# Designing a minibinder for the GCN5-related N-acetyltransferase of Pedosphaera parvula

Target sequence: MIAAELRTRIEAFNERVVGALNTREIVLTVRDDAGNLIAGLTGEMFWNVLHVDVLWVDENHRDKNHGTELLKHAEHLAADQSCEAVYLSTFGFQAPGFYSKQGYNVIGDLPDVPKHSMRRWFWKRLPSPAV

Starting binder: MKEKETRTLESKIKDKDGNELTVRAEVLIEKEDGEYSLRYGNVEVNGKKVKIPPLSVTIKSKDKLDIDDLYNFIKRALERLILKYLEDLKQ

Here is the predicted structure of the unmutated complex.
């Protein structure tokens, strides 16, 4: 397929310049005693960065710090895997203040996406492993 | 081919006050087609069962991962959760 070929071509160029992507997909979940999903995080690590894609917490459990804990677990996993930063985006209609409280810095906003809201991009520098 | 392994975790950690805590748990490790899944259960602190929210970690990679590194990650994650749980009980 042409889309997959284009991806392969650009990835080959990138790899020659900066090294292997070495993508690792991650999923972290928390369940209750009955096995019901309470919270989850998905993301991918590549090069020296973690991208967090989804952070979801069940509506009935949102005052229990599951989001904070999952994000911290992902940050620790990324640091253990030699990542130096984490980035993500969220929408204004969600809870962008949450990431600021977790020490993330705003990179920028895409205005009016969706209409009457925005998409905000965040990043955080991870600590280096001890010598 | 799906591979399963259970490891017995035993660790000694210290809380904020310097008290020694003996942590015991069972860690289930599953590996299939570049996908590694780790979770823990049967968590005990000083011989007593505790209810720590079960964290599951799945990581998928084209390259072979070191299972011992992943095990150490979930061990440290559990240790941090235990310390937080015990501190929250003091509130």
């Amino acid at each position: 397929m042409i889309a997959a070929e284009l991806r392969t071509r650009i990835e080959a160029f990138n790899e020659r310049v900066v090294g292997a992507l070495n993508t690792r997909e991650i999923v972290l979940t928390v369940r209750d005693d009955a096995g019901n999903l309470i919270a989850g995080l998905t993301g991918e690590m590549f090069w020296n960065v973690l991208h967090v894609d989804v952070l979801w917490v069940d509506e009935n459990h949102r005052d229990k710090n599951h989001g904070t804990e999952l994000l911290k677990h992902a940050e620790h996993l990324a640091a253990d895997q030699s990542c130096e930063a984490v980035y993500l985006s969220t929408f204004g209609f969600q809870a962008p203040g949450f990431y600021s409280k977790q020490g993330y810095n705003v990179i920028g906003d895409l205005p009016d996406v969706p209409k009457h809201s925005m998409r905000r991009w965040f990043w955080k520098r991870l600590p280096s492993p001890a010598v | 081919m799906k591979e399963k392994e259970t490891r017995t975790l035993e660790s000694k950690i210290k809380d904020k006050d310097g008290n020694e805590l003996t942590v015991r748990a069972e860690v289930l490790i599953e590996k299939e087609d570049g996908e590694y899944s780790l979770r823990y259960g049967n968590v005990e602190v000083n011989g007593k069962k505790v209810k720590i929210p079960p964290l599951s970690v799945t990581i998928k990679s084209k390259d072979k991962l070191d299972i011992d590194d992943l095990y150490n990650f979930i061990k440290r994650a559990l240790e941090r959760l235990i310390l937080k749980y015990l501190e929250d009980l003091k509130q």

Nothing here is measured: every structure and outcome is a computed prediction.

## Round 1: P to Y at position 54, I to H at 59, S to D at 61

Binder strand residues P54 and I59 rest against target R31 and I26, and binder loop residue S61 meets target R24. Is predicted binding enhanced by these swaps?

No, it is greatly diminished, and the starting sequence remains the working design. No reliable pose emerges, so contacts cannot explain the loss, though polar histidine may be a poor partner for target I26.

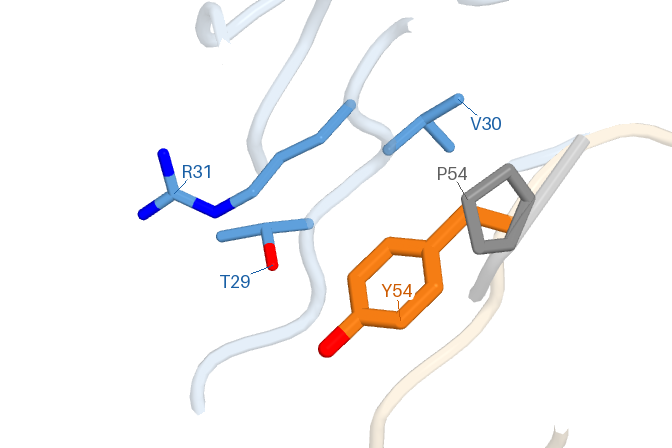
P to Y at position 54, overlaid on the earlier pose, with the old side chain gray, the new one orange and target T29, V30 and R31 blue. These views use one predicted model apiece and draw its polar contacts as dashes; a bond that most other predictions lack is treated as absent in the text.

## Round 2: L to N at position 55, L to M at 70

The binder's strand residue L55 contacts target H73, while its helix residue L70 grazes target Q81. What do these swaps do to the modelled strength of the complex?

They weaken it sharply. Binder N55 hydrogen-bonds to the backbone of target T29 and R31 and touches V30, while binder M70 has no stable partner. The binder helix loses contacts with target H76 and E69, suggesting that a polar side chain at 55 unsettles nearby packing.

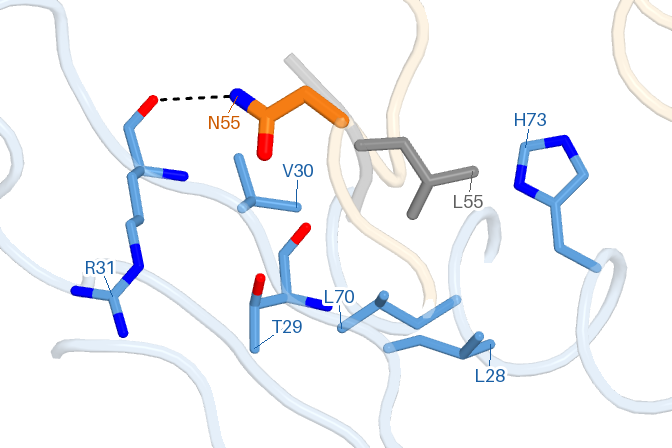
L to N at position 55, with target L28 to R31, L70 and H73.

## Round 3: S to K at position 56, V to L at 57

On the binder strand, S56 pairs with the backbone of target T29, and V57 touches target L28. Is this variant predicted to be less sticky?

No, it comes out stickier and becomes the working design. Both contacts persist, and binder L55 and F73 now also reach target L28. The longer leucine may complete a hydrophobic cluster, although the two swaps are not tested separately.

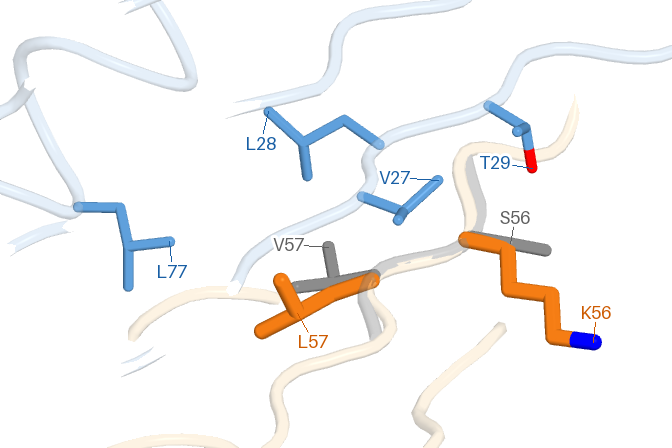
V to L at position 57 and S to K at 56, with target V27, L28, T29 and L77.

## Round 4: P to K at position 54, L to I at 57, K to I at 84

Binder P54 and L57 contact target R31 and L28, and K84 on the binder helix meets target E69. What would you expect these swaps to do to binding?

They probably weaken it. Binder K54 gains a backbone hydrogen bond with target R31 and a salt bridge with D33, and both isoleucines keep the old partners. However, binder F73 loses target L28 and H73, which may outweigh those gains.

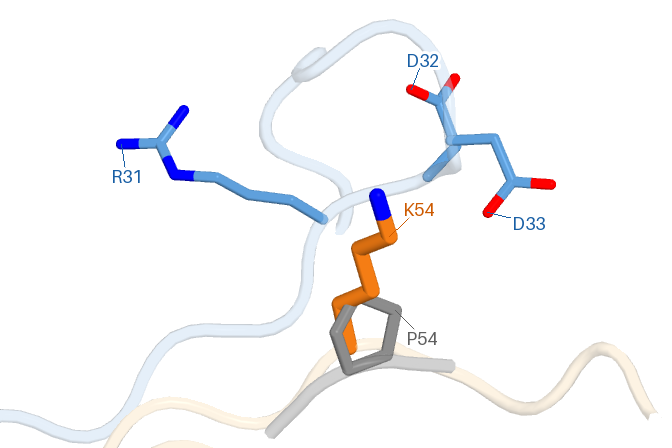
P to K at position 54, with target R31, D32 and D33.

## Round 5: I to L at position 59, L to F at 70

Binder I59 lies against target R24 and I26, and binder L70 brushes target Q81. Do these swaps render the binder less effective in the prediction?

Yes, far less effective, with no dependable pose. Altered branching at 59 or extra bulk at 70 could spoil the fit, but there are no contacts to tell which.

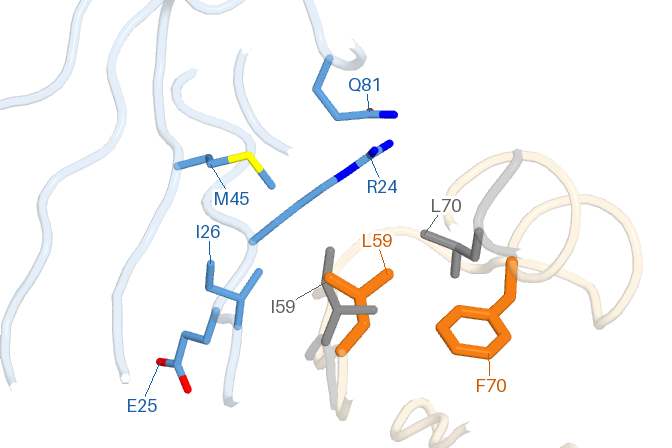
I to L at position 59 and L to F at 70, with target R24, I26, M45 and Q81.

## Round 6: L to F at position 55, L to M at 57, D to K at 63

Binder L55 touches target L28 and H73, binder L57 shares L28, and the binder's loop residue D63 skims target N22. Is modelled binding enhanced?

No, it is diminished. Binder F55 adds target L70, M57 adds target L77, and K63 settles against target N22. Yet binder F73 loses target L28, perhaps crowded out by the new side chains.

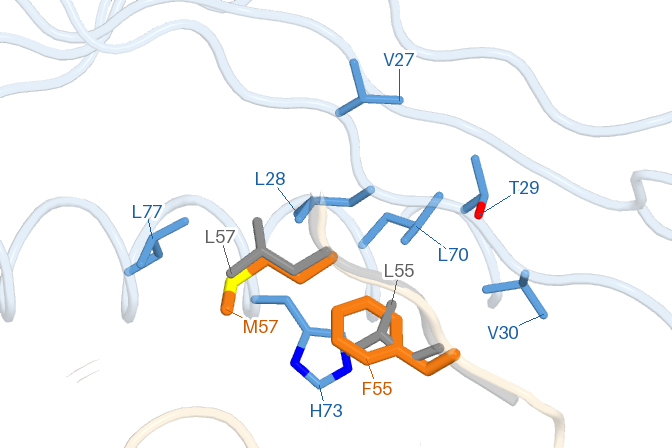
L to F at position 55 and L to M at 57, with target L28, L70, H73 and L77.

## Round 7: K to E at position 56, R to Y at 76, L to F at 81

Binder K56 pairs with target T29. On the binder helix, R76 forms a salt bridge with target D80, and L81 meets target H73. What happens to the predicted strength of the complex?

It falls. Binder E56 and F81 keep the old contacts, while Y76 trades the salt bridge for packing against target H73 and H76. Binder L55 also loses target L28 and H73. Either loss could contribute.

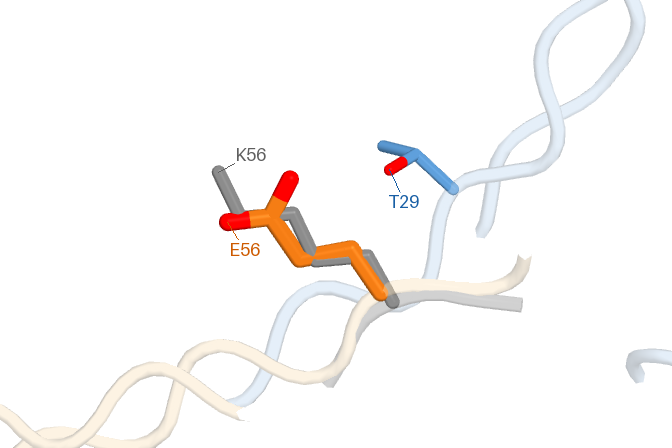
K to E at position 56, with target T29.

## Round 8: L to V at position 57, R to S at 80

Binder L57 touches target L28, while R80 on the binder helix lies against target H76 and hydrogen-bonds to it. Does the modelled binder become less sticky?

Yes, less sticky. Binder S80 makes no lasting contact, probably being too short. Binder V57 still touches target L28, but binder L55 and F73 no longer do. This reverses the gains of round 3 and supports a role for leucine at 57.

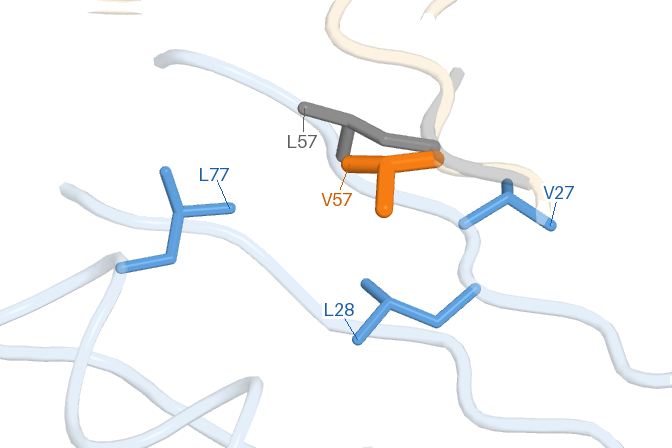
L to V at position 57, with target V27, L28 and L77.

## Round 9: P to E at position 54, L to D at 65, R to T at 80

Binder P54, loop residue L65 and R80 contact target R31, R24 and H76, respectively. What effect on binding would you expect, if any?

Probably a large weakening. The binder adopts a different pose, with E54 hydrogen-bonded to target T29 and salt-bridged to R31. Binder D65 has no stable partner, and T80 only grazes target H76 and D80. The new charge pair apparently cannot replace the lost packing.

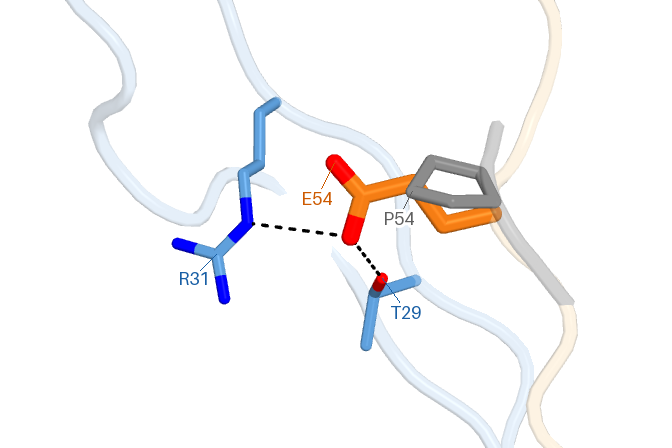
P to E at position 54, with target T29 and R31 and the old binder overlaid on the new pose.

## Round 10: L to H at position 55, S to Y at 61

Binder L55 sits against target L28 and H73, while binder S61 lightly touches target T23 and R24. Is computed binding enhanced by this variant?

No, it is much diminished. Binder Y61 contacts target R24, I26 and M45 and hydrogen-bonds to Q81, but the pose shifts. Binder H55 moves to target V30, K56 pairs with target R31 instead of T29, and L57 leaves target L28. The strand seems to slip out of register.

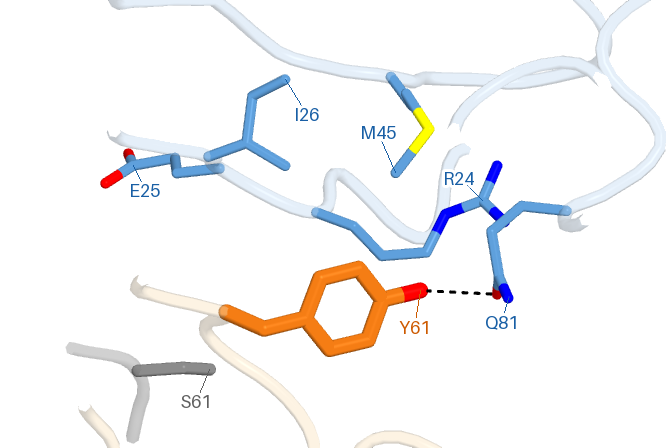
S to Y at position 61, with target R24, I26, M45 and Q81 and the old binder overlaid on the new pose.

## Round 11: F to L at position 73, A to R at 77

On the binder helix, F73 spans target L28, H73, H76 and L77, while A77 just reaches target H73. What do these swaps do to the modelled complex?

They weaken it severely, leaving no trustworthy pose. Losing the ring or forcing arginine into a tight space could be responsible, though no contacts confirm either idea.

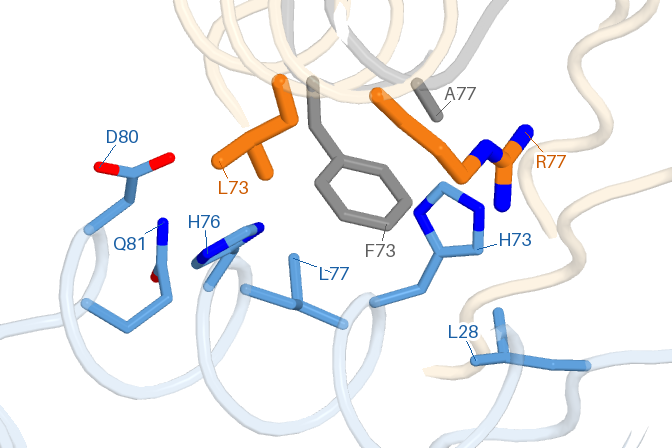
F to L at position 73 and A to R at 77, with target L28, H73, H76 and L77.

## Round 12: K to G at position 51, P to T at 54, L to F at 81

Binder loop residue K51 forms a salt bridge with target D33, and binder P54 and L81 touch target R31 and H73. Is this variant predicted to be less sticky?

No, it is stickier, and all three swaps enter the working design. Binder G51 gives up the salt bridge, but T54 pairs with the backbone of target R31, F81 reaches target V30, and P53 meets target I38. Longer strand pairing and new hydrophobic packing may both help. F81 also appears in round 7, so it guarantees no gain.

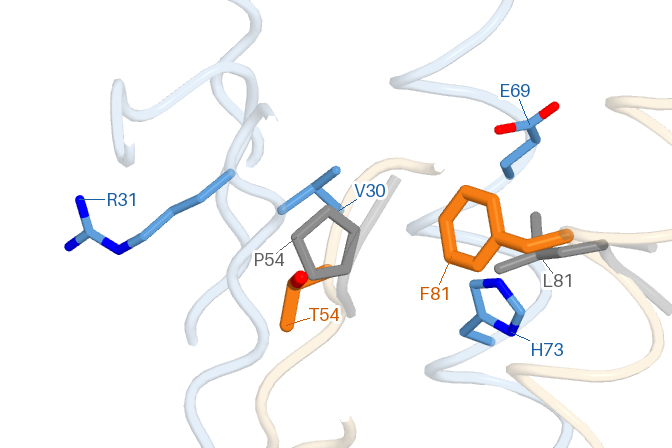
P to T at position 54 and L to F at 81, with target V30, R31, E69 and H73.

## Round 13: T to I at position 58, D to N at 63, D to E at 88

Binder T58 pairs with the backbone of target V27, binder D63 brushes target N22, and D88 on the binder helix has no regular partner. What would you expect to happen to binding?

Probably nothing, and the working design stays as it is. Binder I58 keeps the backbone bond, N63 hydrogen-bonds to target N22, and E88 remains free. These side chains seem to matter little here.

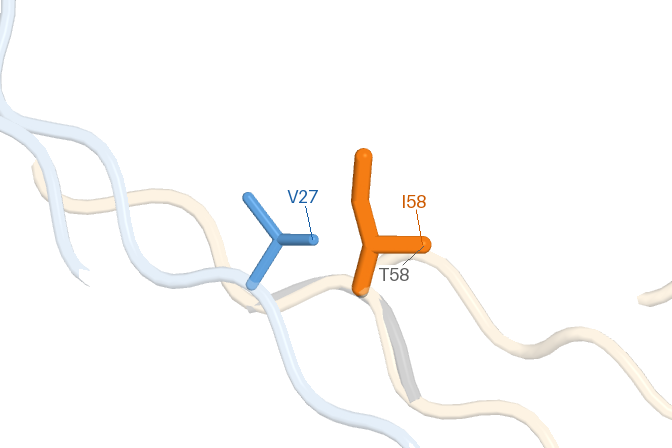
T to I at position 58, with target V27.

## Round 14: L to R at position 57, K to R at 62

Binder L57 nestles against target L28 and L77, and binder loop residue K62 skims target T23. Do these swaps make predicted binding less effective?

Yes, far less effective. No convincing pose remains to inspect, but placing a charge among leucines is a likelier cause than the conservative loop swap.

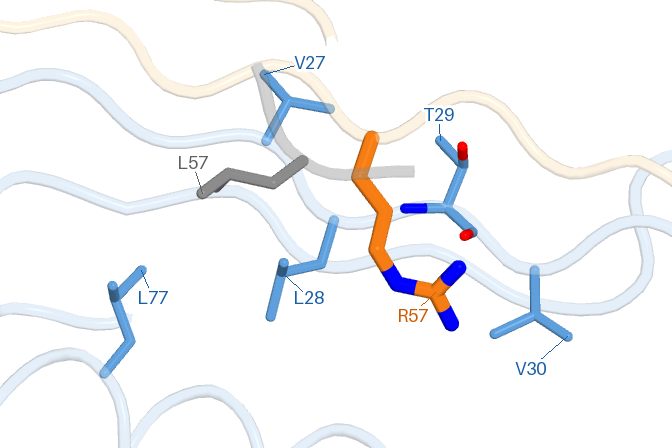
L to R at position 57, overlaid on the earlier pose, with target L28, V30 and L77.

## Round 15: T to E at position 54, R to K at 80

Binder T54 pairs with target R31, while binder R80 lies across target H73 and H76 and hydrogen-bonds to the latter. Is predicted binding enhanced?

No, it is diminished. Both hydrogen bonds survive, but binder K80 packs only against target H73, and binder L55 loses target L28 and H73. Lysine may be a poor substitute for arginine's broad, flat tip.

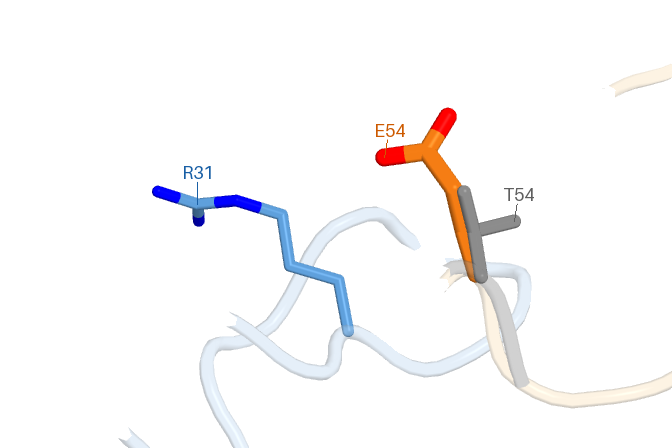
T to E at position 54, with target R31.

## Round 16: K to R at position 60, A to M at 77, R to K at 80

Binder K60 pairs with the backbone of target E25, A77 grazes target H73, and R80 covers target H73 and H76. What happens to the computed strength of the complex?

It drops. Binder R60 keeps the pairing and M77 rests against target H73. As in round 15, binder K80 keeps its hydrogen bond to target H76 without the packing, and binder L55 loses both partners, casting suspicion on the shared lysine.

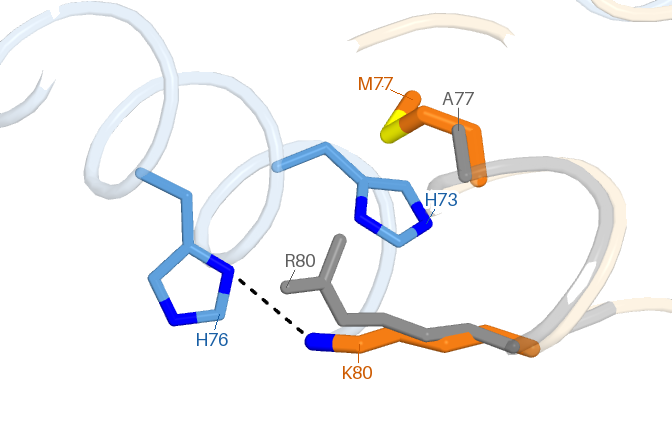
R to K at position 80 and A to M at 77, with target H73 and H76.

## Round 17: P to V at position 53, D to Y at 63, F to Y at 81

Binder loop residue P53 touches target I38, D63 skims target N22, and F81 meets target V30. Does the modelled binder become less sticky?

No, it is about equally sticky, and the swaps are not kept. Binder V53 takes over target V30, Y81 turns to target H73, and Y63 leans on target N22. The exchanged contacts may roughly balance.

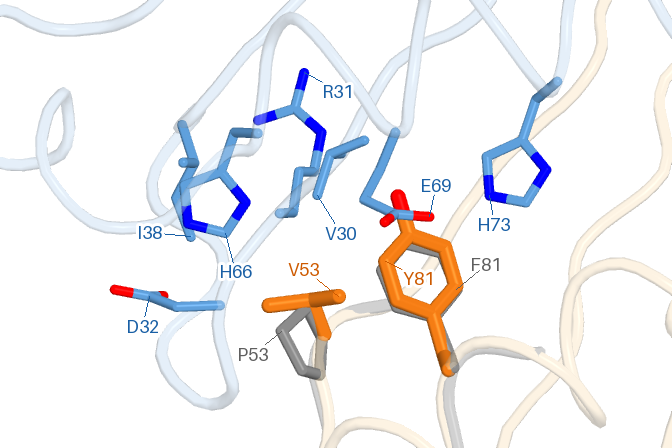
P to V at position 53 and F to Y at 81, with target V30, I38 and H73.

## Round 18: L to Y at position 55, F to P at 73

Binder L55 and F73 both touch target L28 and H73, and F73 also reaches target L77. What would you expect these swaps to do to binding?

They probably weaken it greatly. Binder Y55 adds target L70, but P73 retains only target L77, and binder R80 loses target H73. Proline removes the aromatic surface and may also distort the helix.

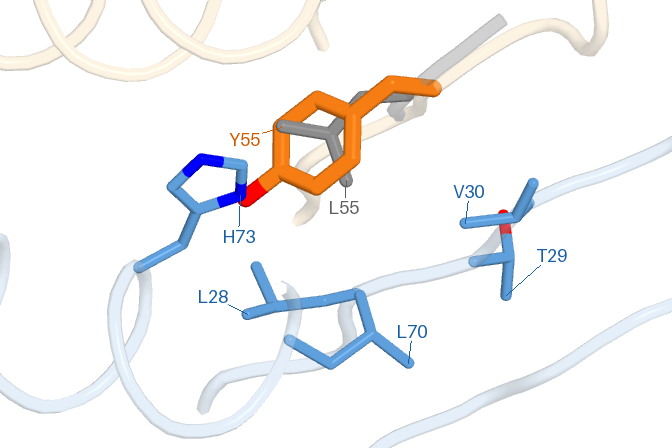
L to Y at position 55, with target L28, L70 and H73.

## What this target wants from a binder

The best design comes from round 12 and is predicted to bind far better than the start. It carries K to G at position 51, P to T at 54, S to K at 56, V to L at 57 and L to F at 81.

Final binder: MKEKETRTLESKIKDKDGNELTVRAEVLIEKEDGEYSLRYGNVEVNGKKVGIPTLKLTIKSKDKLDIDDLYNFIKRALERFILKYLEDLKQ

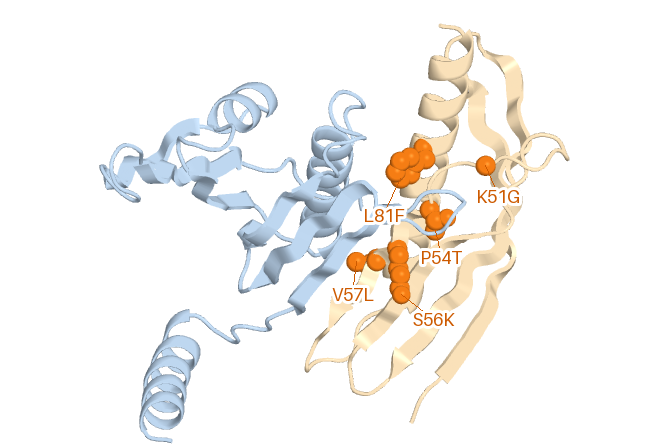
The final complex, with the target pale blue, the binder pale orange and the changed side chains as orange spheres.

The predictions favor a binder strand whose positions 54, 56, 58 and 60 pair with the backbone of target R31, T29, V27 and E25. Between them, they favor hydrophobic side chains: leucines at 55 and 57 around target L28, and isoleucine at 59 against target R24 and I26. Binder P53 and L65 add loop contacts with target I38 and R24.

On the binder helix, they favor phenylalanine at 73 against target L28, H73 and L77, arginine at 76 for target D80, and arginine at 80 across target H73 and H76. An aromatic ring fits at 81, and binder K84 rests against target E69.

Because every swap comes with others, individual effects remain inferences. Still, the predictions disfavor polar or aromatic residues at binder position 55, charge at 57, loss of the ring at 73 and shorter side chains at 80. Above all, they favor preserving the strand register and the packing around target L28 over adding contacts at the edges.